Mutating a nanobody against a winged helix protein

Target, a winged helix DNA-binding domain-containing protein: MPDPGLDPVIHTEARLRVVSALSALGRGDRISFPRLQQLLDMTAGNLSTHLRRLEEADYVTITKTHEGRTPATYVELSDTGRAALDRYTRALRALLGGQL

Starting nanobody, numbered sequentially along its chain: QVQLQESGGGLVQAGGSLRLSCAASGSISNILDMGWYRQAPGKQRELLASIFVSGLKYYADSVKDRFTISRDNAKNTVYLQINSLKPEDTAVYYCNSLTFLGGLSFALYWGQGTQVTVSS

The two are predicted to dock like this:
């Protein structure tokens, strides 16, 4: 049985790093894909793969737009994703510190 | 390794307030959140509040009307403002950090605690 407190979408090193970085932005703030790639030191393919998994869970919002003729991709943590990270962190605390 | 130092405890009359501080040092860049617990004699340690790296806050239902957690990033310090204190709030108050160690490894680091005693 999967552990209901450790969300498998978040519980990978790569996606935890993505969600944590996005959560450090203010609510309503977003970051461009190249800037997020640079911040996390990930290849574009690696980051793109993990963002798709997070988007499928509704944890991130990916906005594709144009700045003039130049395509641009922006990423932000959704309200659902913020709640999921909160649940994940509380579950992690319970597993690590629930026995005193 | 993360070291945590609490301060601000003491003896206070019922209805009073205290501001607890927790200064973090060492390997602080990987802290995911910091929290406050308390433990009264003969009771289990209970989580009161935590603040995530994003600034998102959690409060236990028992204290959410009276306690406020906050963070000063420049000082790597987290505060717990505890208002309208009651004798039942008498306990040792502990700060801790949830820290990501890499490779899906995590640790909780604890301070030594600060005593809060509320007299009637």

The site was mostly helical. On the target, it included His11, Thr12, Glu13 and Leu16 near the N terminus, and a C-terminal stretch bearing Asp86, Arg90, Leu92, Arg93 and Leu96. The nanobody reached it with all three CDRs and some framework. Every structure and binding outcome here was predicted by computer, not measured. Each round mutated the reference, meaning the best nanobody so far.

1. We began with p.Val53Tyr/p.Ser97Phe. Val53 in CDR2 grazed target Ser23, and Ser97 in CDR3 grazed target Arg93. Predicted affinity was essentially unchanged, so the starting design remained the reference. Tyr53 brushed target Ser20, Ser23 and Ala24, and Phe97 stayed marginal, suggesting that the added bulk found little to grip.

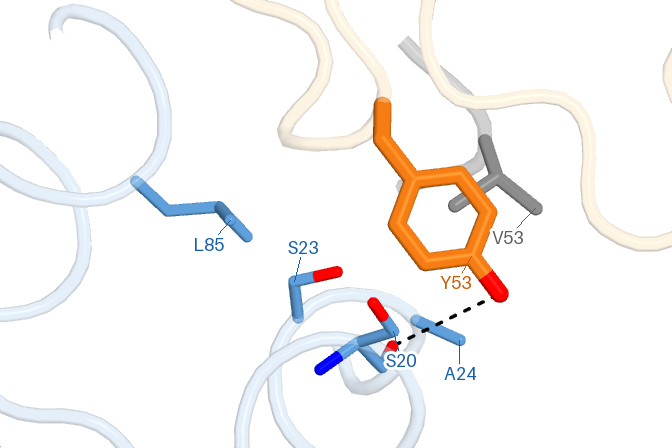
The site of p.Val53Tyr, with the old side chain gray, the new one orange, and target Ser20, Ser23, Ala24 and Leu85 blue. The close-ups each come from a single predicted structure, whose polar contacts are dashed; a bond that most other predictions lack is treated as absent in the text.

2. Next came p.Asp33Glu in CDR1, where the aspartate formed a salt bridge with target Arg93. Predicted affinity increased, and this became the reference. Glu33 kept the bridge and also packed against the arginine, probably thanks to its extra methylene. CDR2 contacts shifted too: Phe52 gained target Arg90, while Tyr58 lost it.

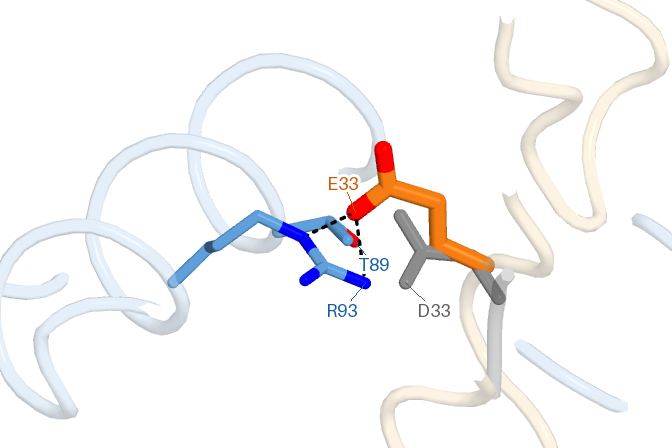
Position 33 in p.Asp33Glu, with target Thr89 and Arg93.

3. The mutation p.Leu98Lys replaced a CDR3 leucine resting on target Leu92 and Arg93. The result was a large predicted loss. Lys98 gave up Leu92 and put its positive charge beside Arg93, so repulsion and poorer hydrophobic packing were both likely causes.

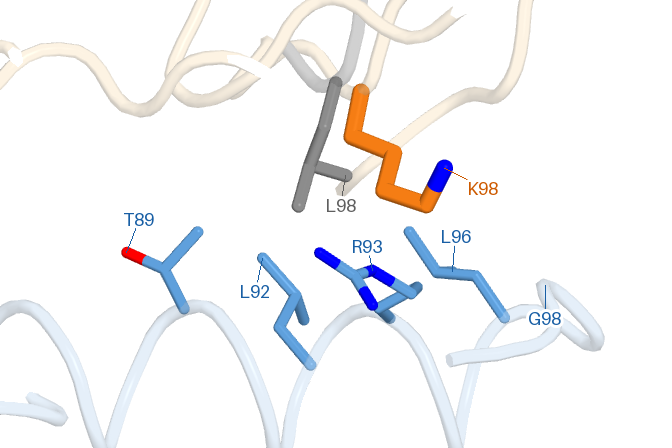
The mutation p.Leu98Lys, near target Leu92, Arg93 and Leu96.

4. In p.Phe52Arg/p.Leu108Tyr, the CDR2 phenylalanine had lain against target Thr89 and Arg90, and the CDR3 leucine against target Leu96 and Leu100. Predicted affinity decreased sharply, and no reliable complex emerged. An arginine might have been repelled by Arg90, but this round could not separate the two mutations.

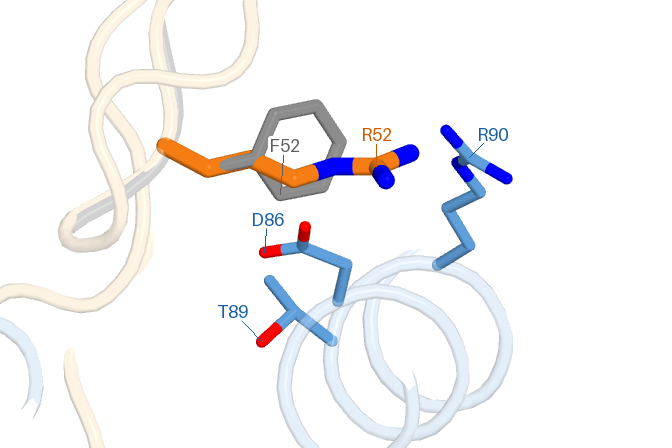
The mutation p.Phe52Arg, laid onto the reference pose beside target Asp86, Thr89 and Arg90.

5. Both positions in p.Glu33Asp/p.Asn96Tyr engaged target Arg93: Glu33 by packing and a salt bridge, Asn96 in CDR3 by a hydrogen bond. The pair brought a predicted loss. Asp33 kept the bridge but packed on target Thr89 instead, while Tyr96 hydrogen-bonded to Arg93 and lay against it. Undoing round 2 may have been explanation enough.

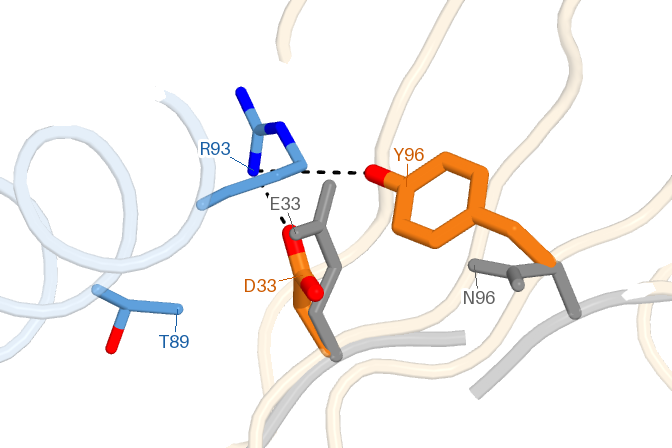
The pair p.Glu33Asp/p.Asn96Tyr, with target Thr89 and Arg93.

6. With p.Ser54Glu we moved to a CDR2 serine that hydrogen-bonded to target Asp86, made a backbone hydrogen bond with target Ser23 and touched target Arg82. Predicted affinity fell steeply, leaving the binding mode uncertain. Glutamate was probably too long for this spot, and its charge would have opposed Asp86.

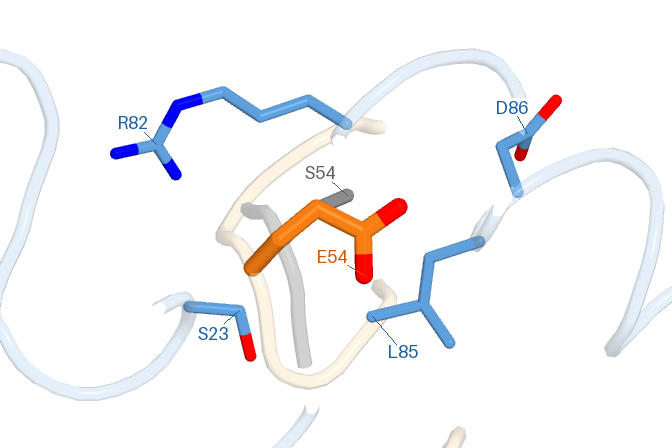
The mutation p.Ser54Glu, among target Ser23, Arg82, Leu85 and Asp86.

7. The pair p.Ser54Trp/p.Asn96Gln changed that same serine and the asparagine bonded to target Arg93. A large predicted loss followed, with no trustworthy placement of the nanobody. Crowding at position 54 would have fitted round 6 as well, though Gln96 could have contributed.

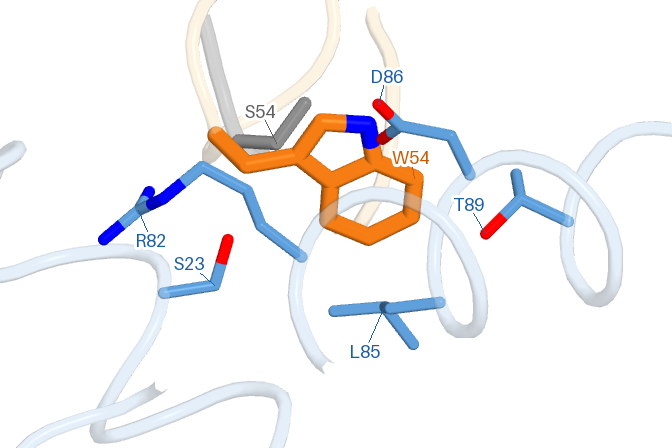
The mutation p.Ser54Trp, overlaid on the reference pose near target Ser23, Arg82 and Asp86.

8. In p.Asn96Glu/p.Leu104His, that asparagine changed together with a CDR3 leucine packed against target His11 and Thr12. Predicted affinity decreased greatly, and the model could not place the binder with confidence. An acid near Arg93 was evidently no guarantee of a gain, although the more polar His104 might have caused the loss.

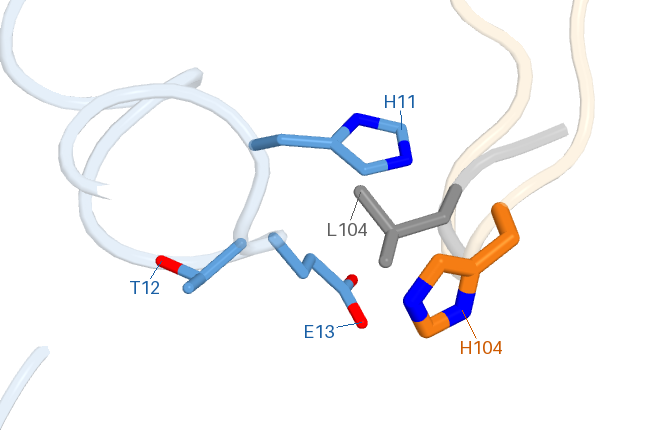
The mutation p.Leu104His, beside target His11, Thr12 and Glu13.

9. Then came p.Glu33Tyr/p.Gly102Asp, replacing the salt-bridge partner of target Arg93 and a CDR3 glycine that skimmed target Glu13. The predicted loss was severe, with no dependable pose. Tyrosine could not supply the bridge, and aspartate would have brought like charge toward Glu13; either could have mattered.

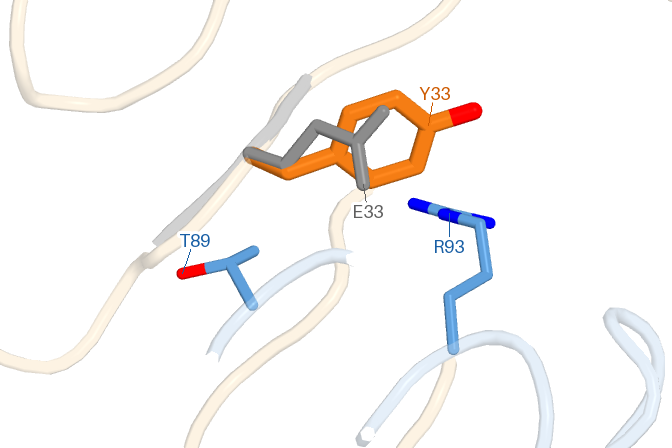
The mutation p.Glu33Tyr, superimposed on the reference pose with target Thr89 and Arg93.

10. This round took p.Leu108Tyr alone, at the leucine touching target Leu96 and Leu100. Predicted affinity dropped sharply, and the complex was again uncertain. A larger ring with a hydroxyl presumably fitted poorly against those leucines. This mutation could therefore have explained round 4 by itself.

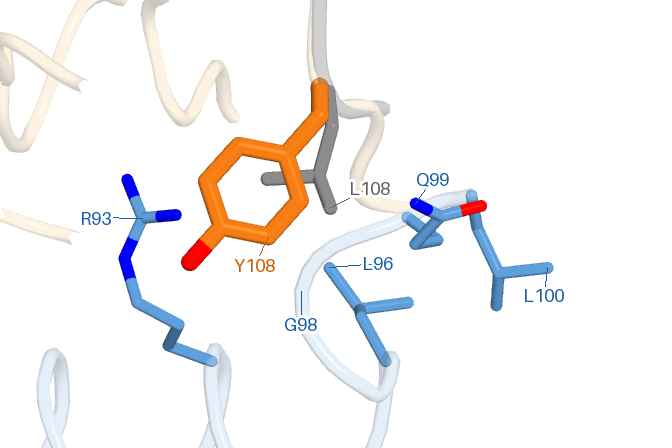
The mutation p.Leu108Tyr, laid onto the reference pose near target Arg93, Leu96 and Leu100.

11. The mutation p.Phe106Leu altered a CDR3 ring seated on target Leu16 and Leu92. It produced a large predicted loss and no convincing pose. Greasiness alone seemed insufficient: leucine probably lacked the size and shape to span both target residues.

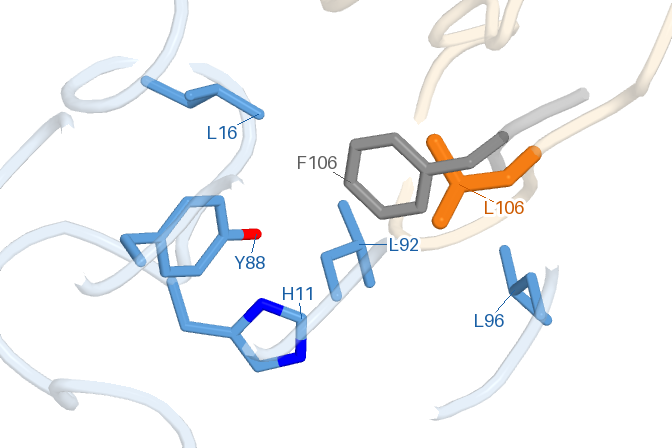
The mutation p.Phe106Leu, with target His11, Leu16, Tyr88, Leu92 and Leu96.

12. Another CDR3 ring, covering target Glu13, Leu16 and Arg17, changed in p.Phe100Thr. Predicted affinity decreased. Thr100 only grazed Leu16, so the smaller side chain probably left too much of this patch uncovered.

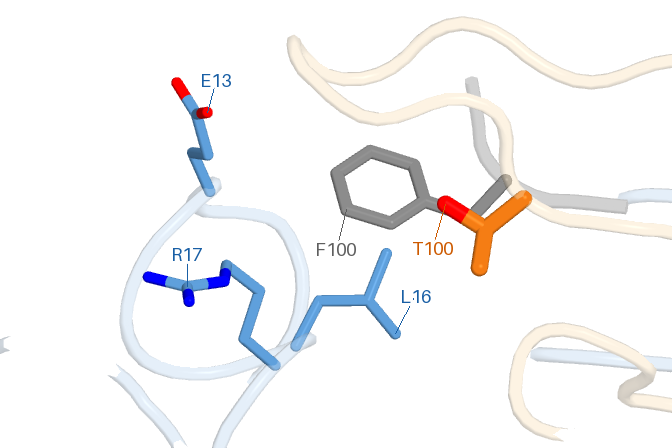
The mutation p.Phe100Thr, facing target Glu13, Leu16 and Arg17.

13. In p.Ser97Arg, the original serine had scarcely touched target Arg93. There was a predicted loss. Arg97 was just as peripheral, and binder Ser54 lost contact with target Arg82. Since phenylalanine had been tolerated here in round 1, charge was a likelier culprit than size, but the contacts gave no clear explanation.

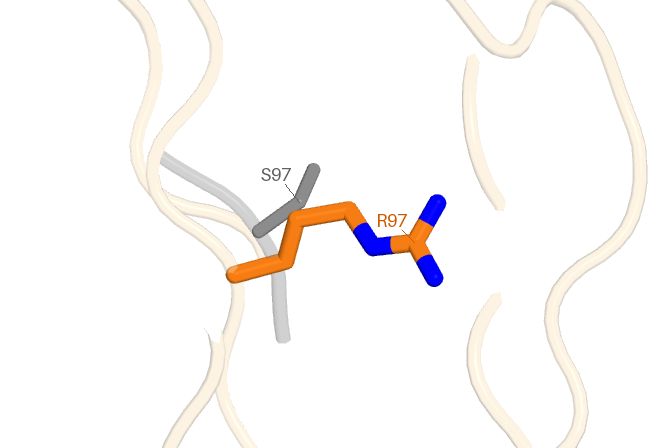
The mutation p.Ser97Arg, with no target residue near enough to be drawn.

14. The mutation p.Phe100Leu revisited the ring over target Glu13, Leu16 and Arg17. Predicted affinity went down. The binder's new leucine packed against Leu16 but missed the other two. Together with the threonine result, this suggested that the ring's breadth mattered.

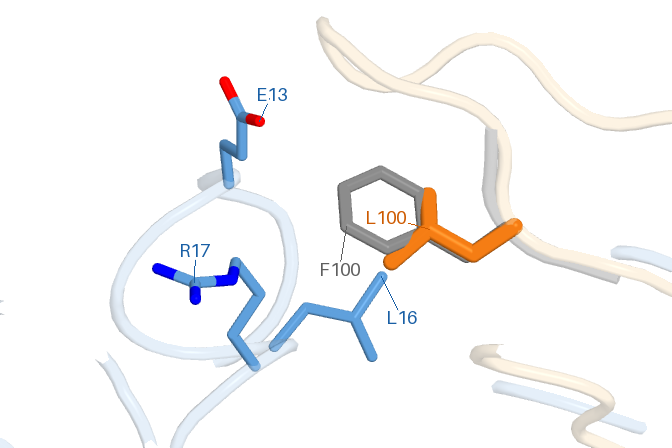
The mutation p.Phe100Leu, with target Glu13, Leu16 and Arg17.

15. With p.Leu104Ile, the leucine against target His11 and Thr12 became its isomer. A predicted loss resulted. Ile104 held His11 but lost Thr12, perhaps because branching closer to the backbone fitted this surface less well.

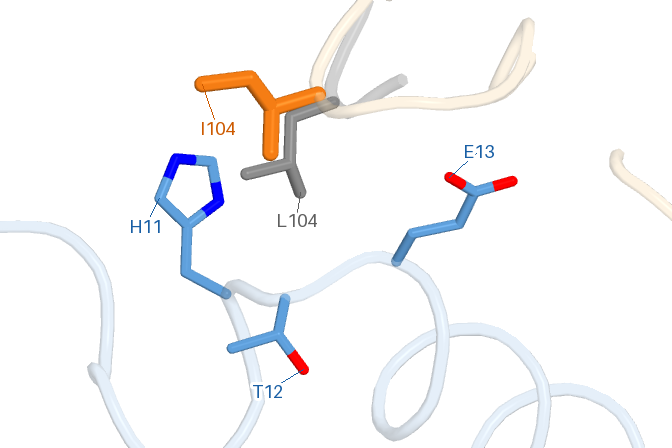
The mutation p.Leu104Ile, alongside target His11, Thr12 and Glu13.

16. The mutation p.Tyr58Asp replaced a CDR2 tyrosine that had no consistent target contact in the reference. Predicted affinity increased greatly, and the mutation was carried forward. Asp58 formed a salt bridge with target Arg90, and binder Glu33 added packing against target Thr89. The gain most likely came from giving that arginine a complementary charge.

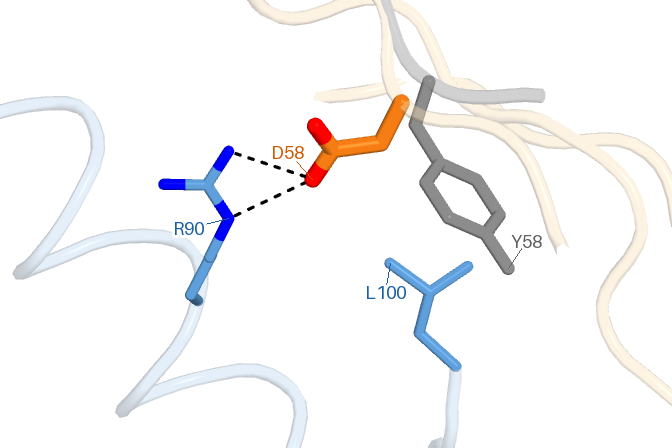
The mutation p.Tyr58Asp, with target Arg90 and Leu100.

17. In p.Phe52Ile/p.Asp58Tyr, the phenylalanine had covered target Asp86, Thr89 and Arg90, while the aspartate bridged to Arg90. Predicted affinity decreased. Ile52 retained only Asp86 and Thr89, and Tyr58 merely brushed Arg90. Losing the bridge could have accounted for this, so the isoleucine's own effect remained unknown.

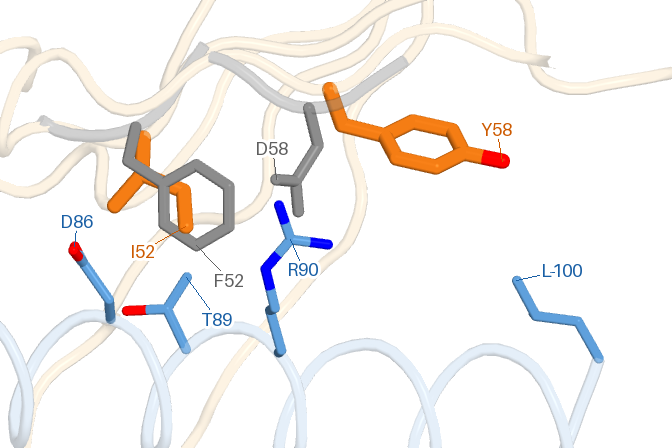
The pair p.Phe52Ile/p.Asp58Tyr, with target Asp86, Thr89 and Arg90.

18. The pair p.Leu56Ala/p.Gly102Pro changed a CDR2 leucine lying on target Asp86 and the glycine skimming target Glu13. It gave a predicted gain and became the reference. Both new residues made only glancing contact. Elsewhere, binder Leu47 and Ser50 engaged target Arg93 as Asn96 lost its hydrogen bond, and binder Phe100 traded target Glu13 for Ser20. Proline may have stiffened CDR3, or alanine eased the fit beside Asp86, but neither was tested alone.

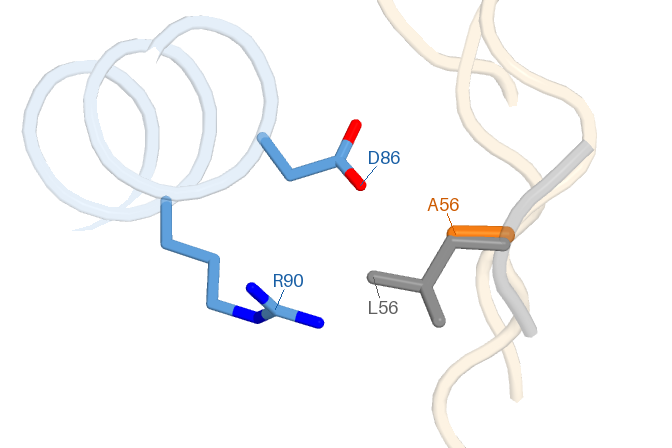
The mutation p.Leu56Ala, near target Asp86 and Arg90.

The best design overall carried p.Asp33Glu/p.Leu56Ala/p.Tyr58Asp/p.Gly102Pro. Its predicted affinity was far above that of the start, and its interface was confidently modelled.

Final nanobody: QVQLQESGGGLVQAGGSLRLSCAASGSISNILEMGWYRQAPGKQRELLASIFVSGAKDYADSVKDRFTISRDNAKNTVYLQINSLKPEDTAVYYCNSLTFLPGLSFALYWGQGTQVTVSS

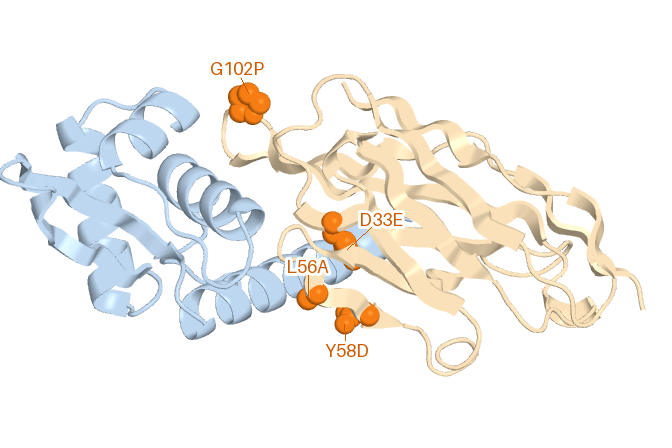
The whole final complex, with the target pale blue, the binder pale orange and the side chains that differ from the start as orange spheres.

So what did this target want? The predictions favored acidic partners for its arginines: binder Glu33 for Arg93, and binder Asp58, which in the final model bridged both Arg90 and Arg93. In CDR2 they favored a small hydrogen-bonding serine at 54, beside target Asp86. Binder Phe52 also packed there, though its importance was never isolated.

In CDR3, they favored hydrophobic side chains of particular shapes: Phe100 over target Leu16 and Arg17, Phe106 across target Leu16 and Leu92, Leu98 on target Leu92 and Arg93, Leu104 on target His11 and Thr12, and Leu108 on target Leu96. Binder Ala56 and Pro102 were supported only as a pair. The predictions argued against positive charge near target Arg93 and, on the binder, against long or acidic side chains at 54, tyrosine at 108, isoleucine at 104, and smaller replacements for Phe100 or Phe106.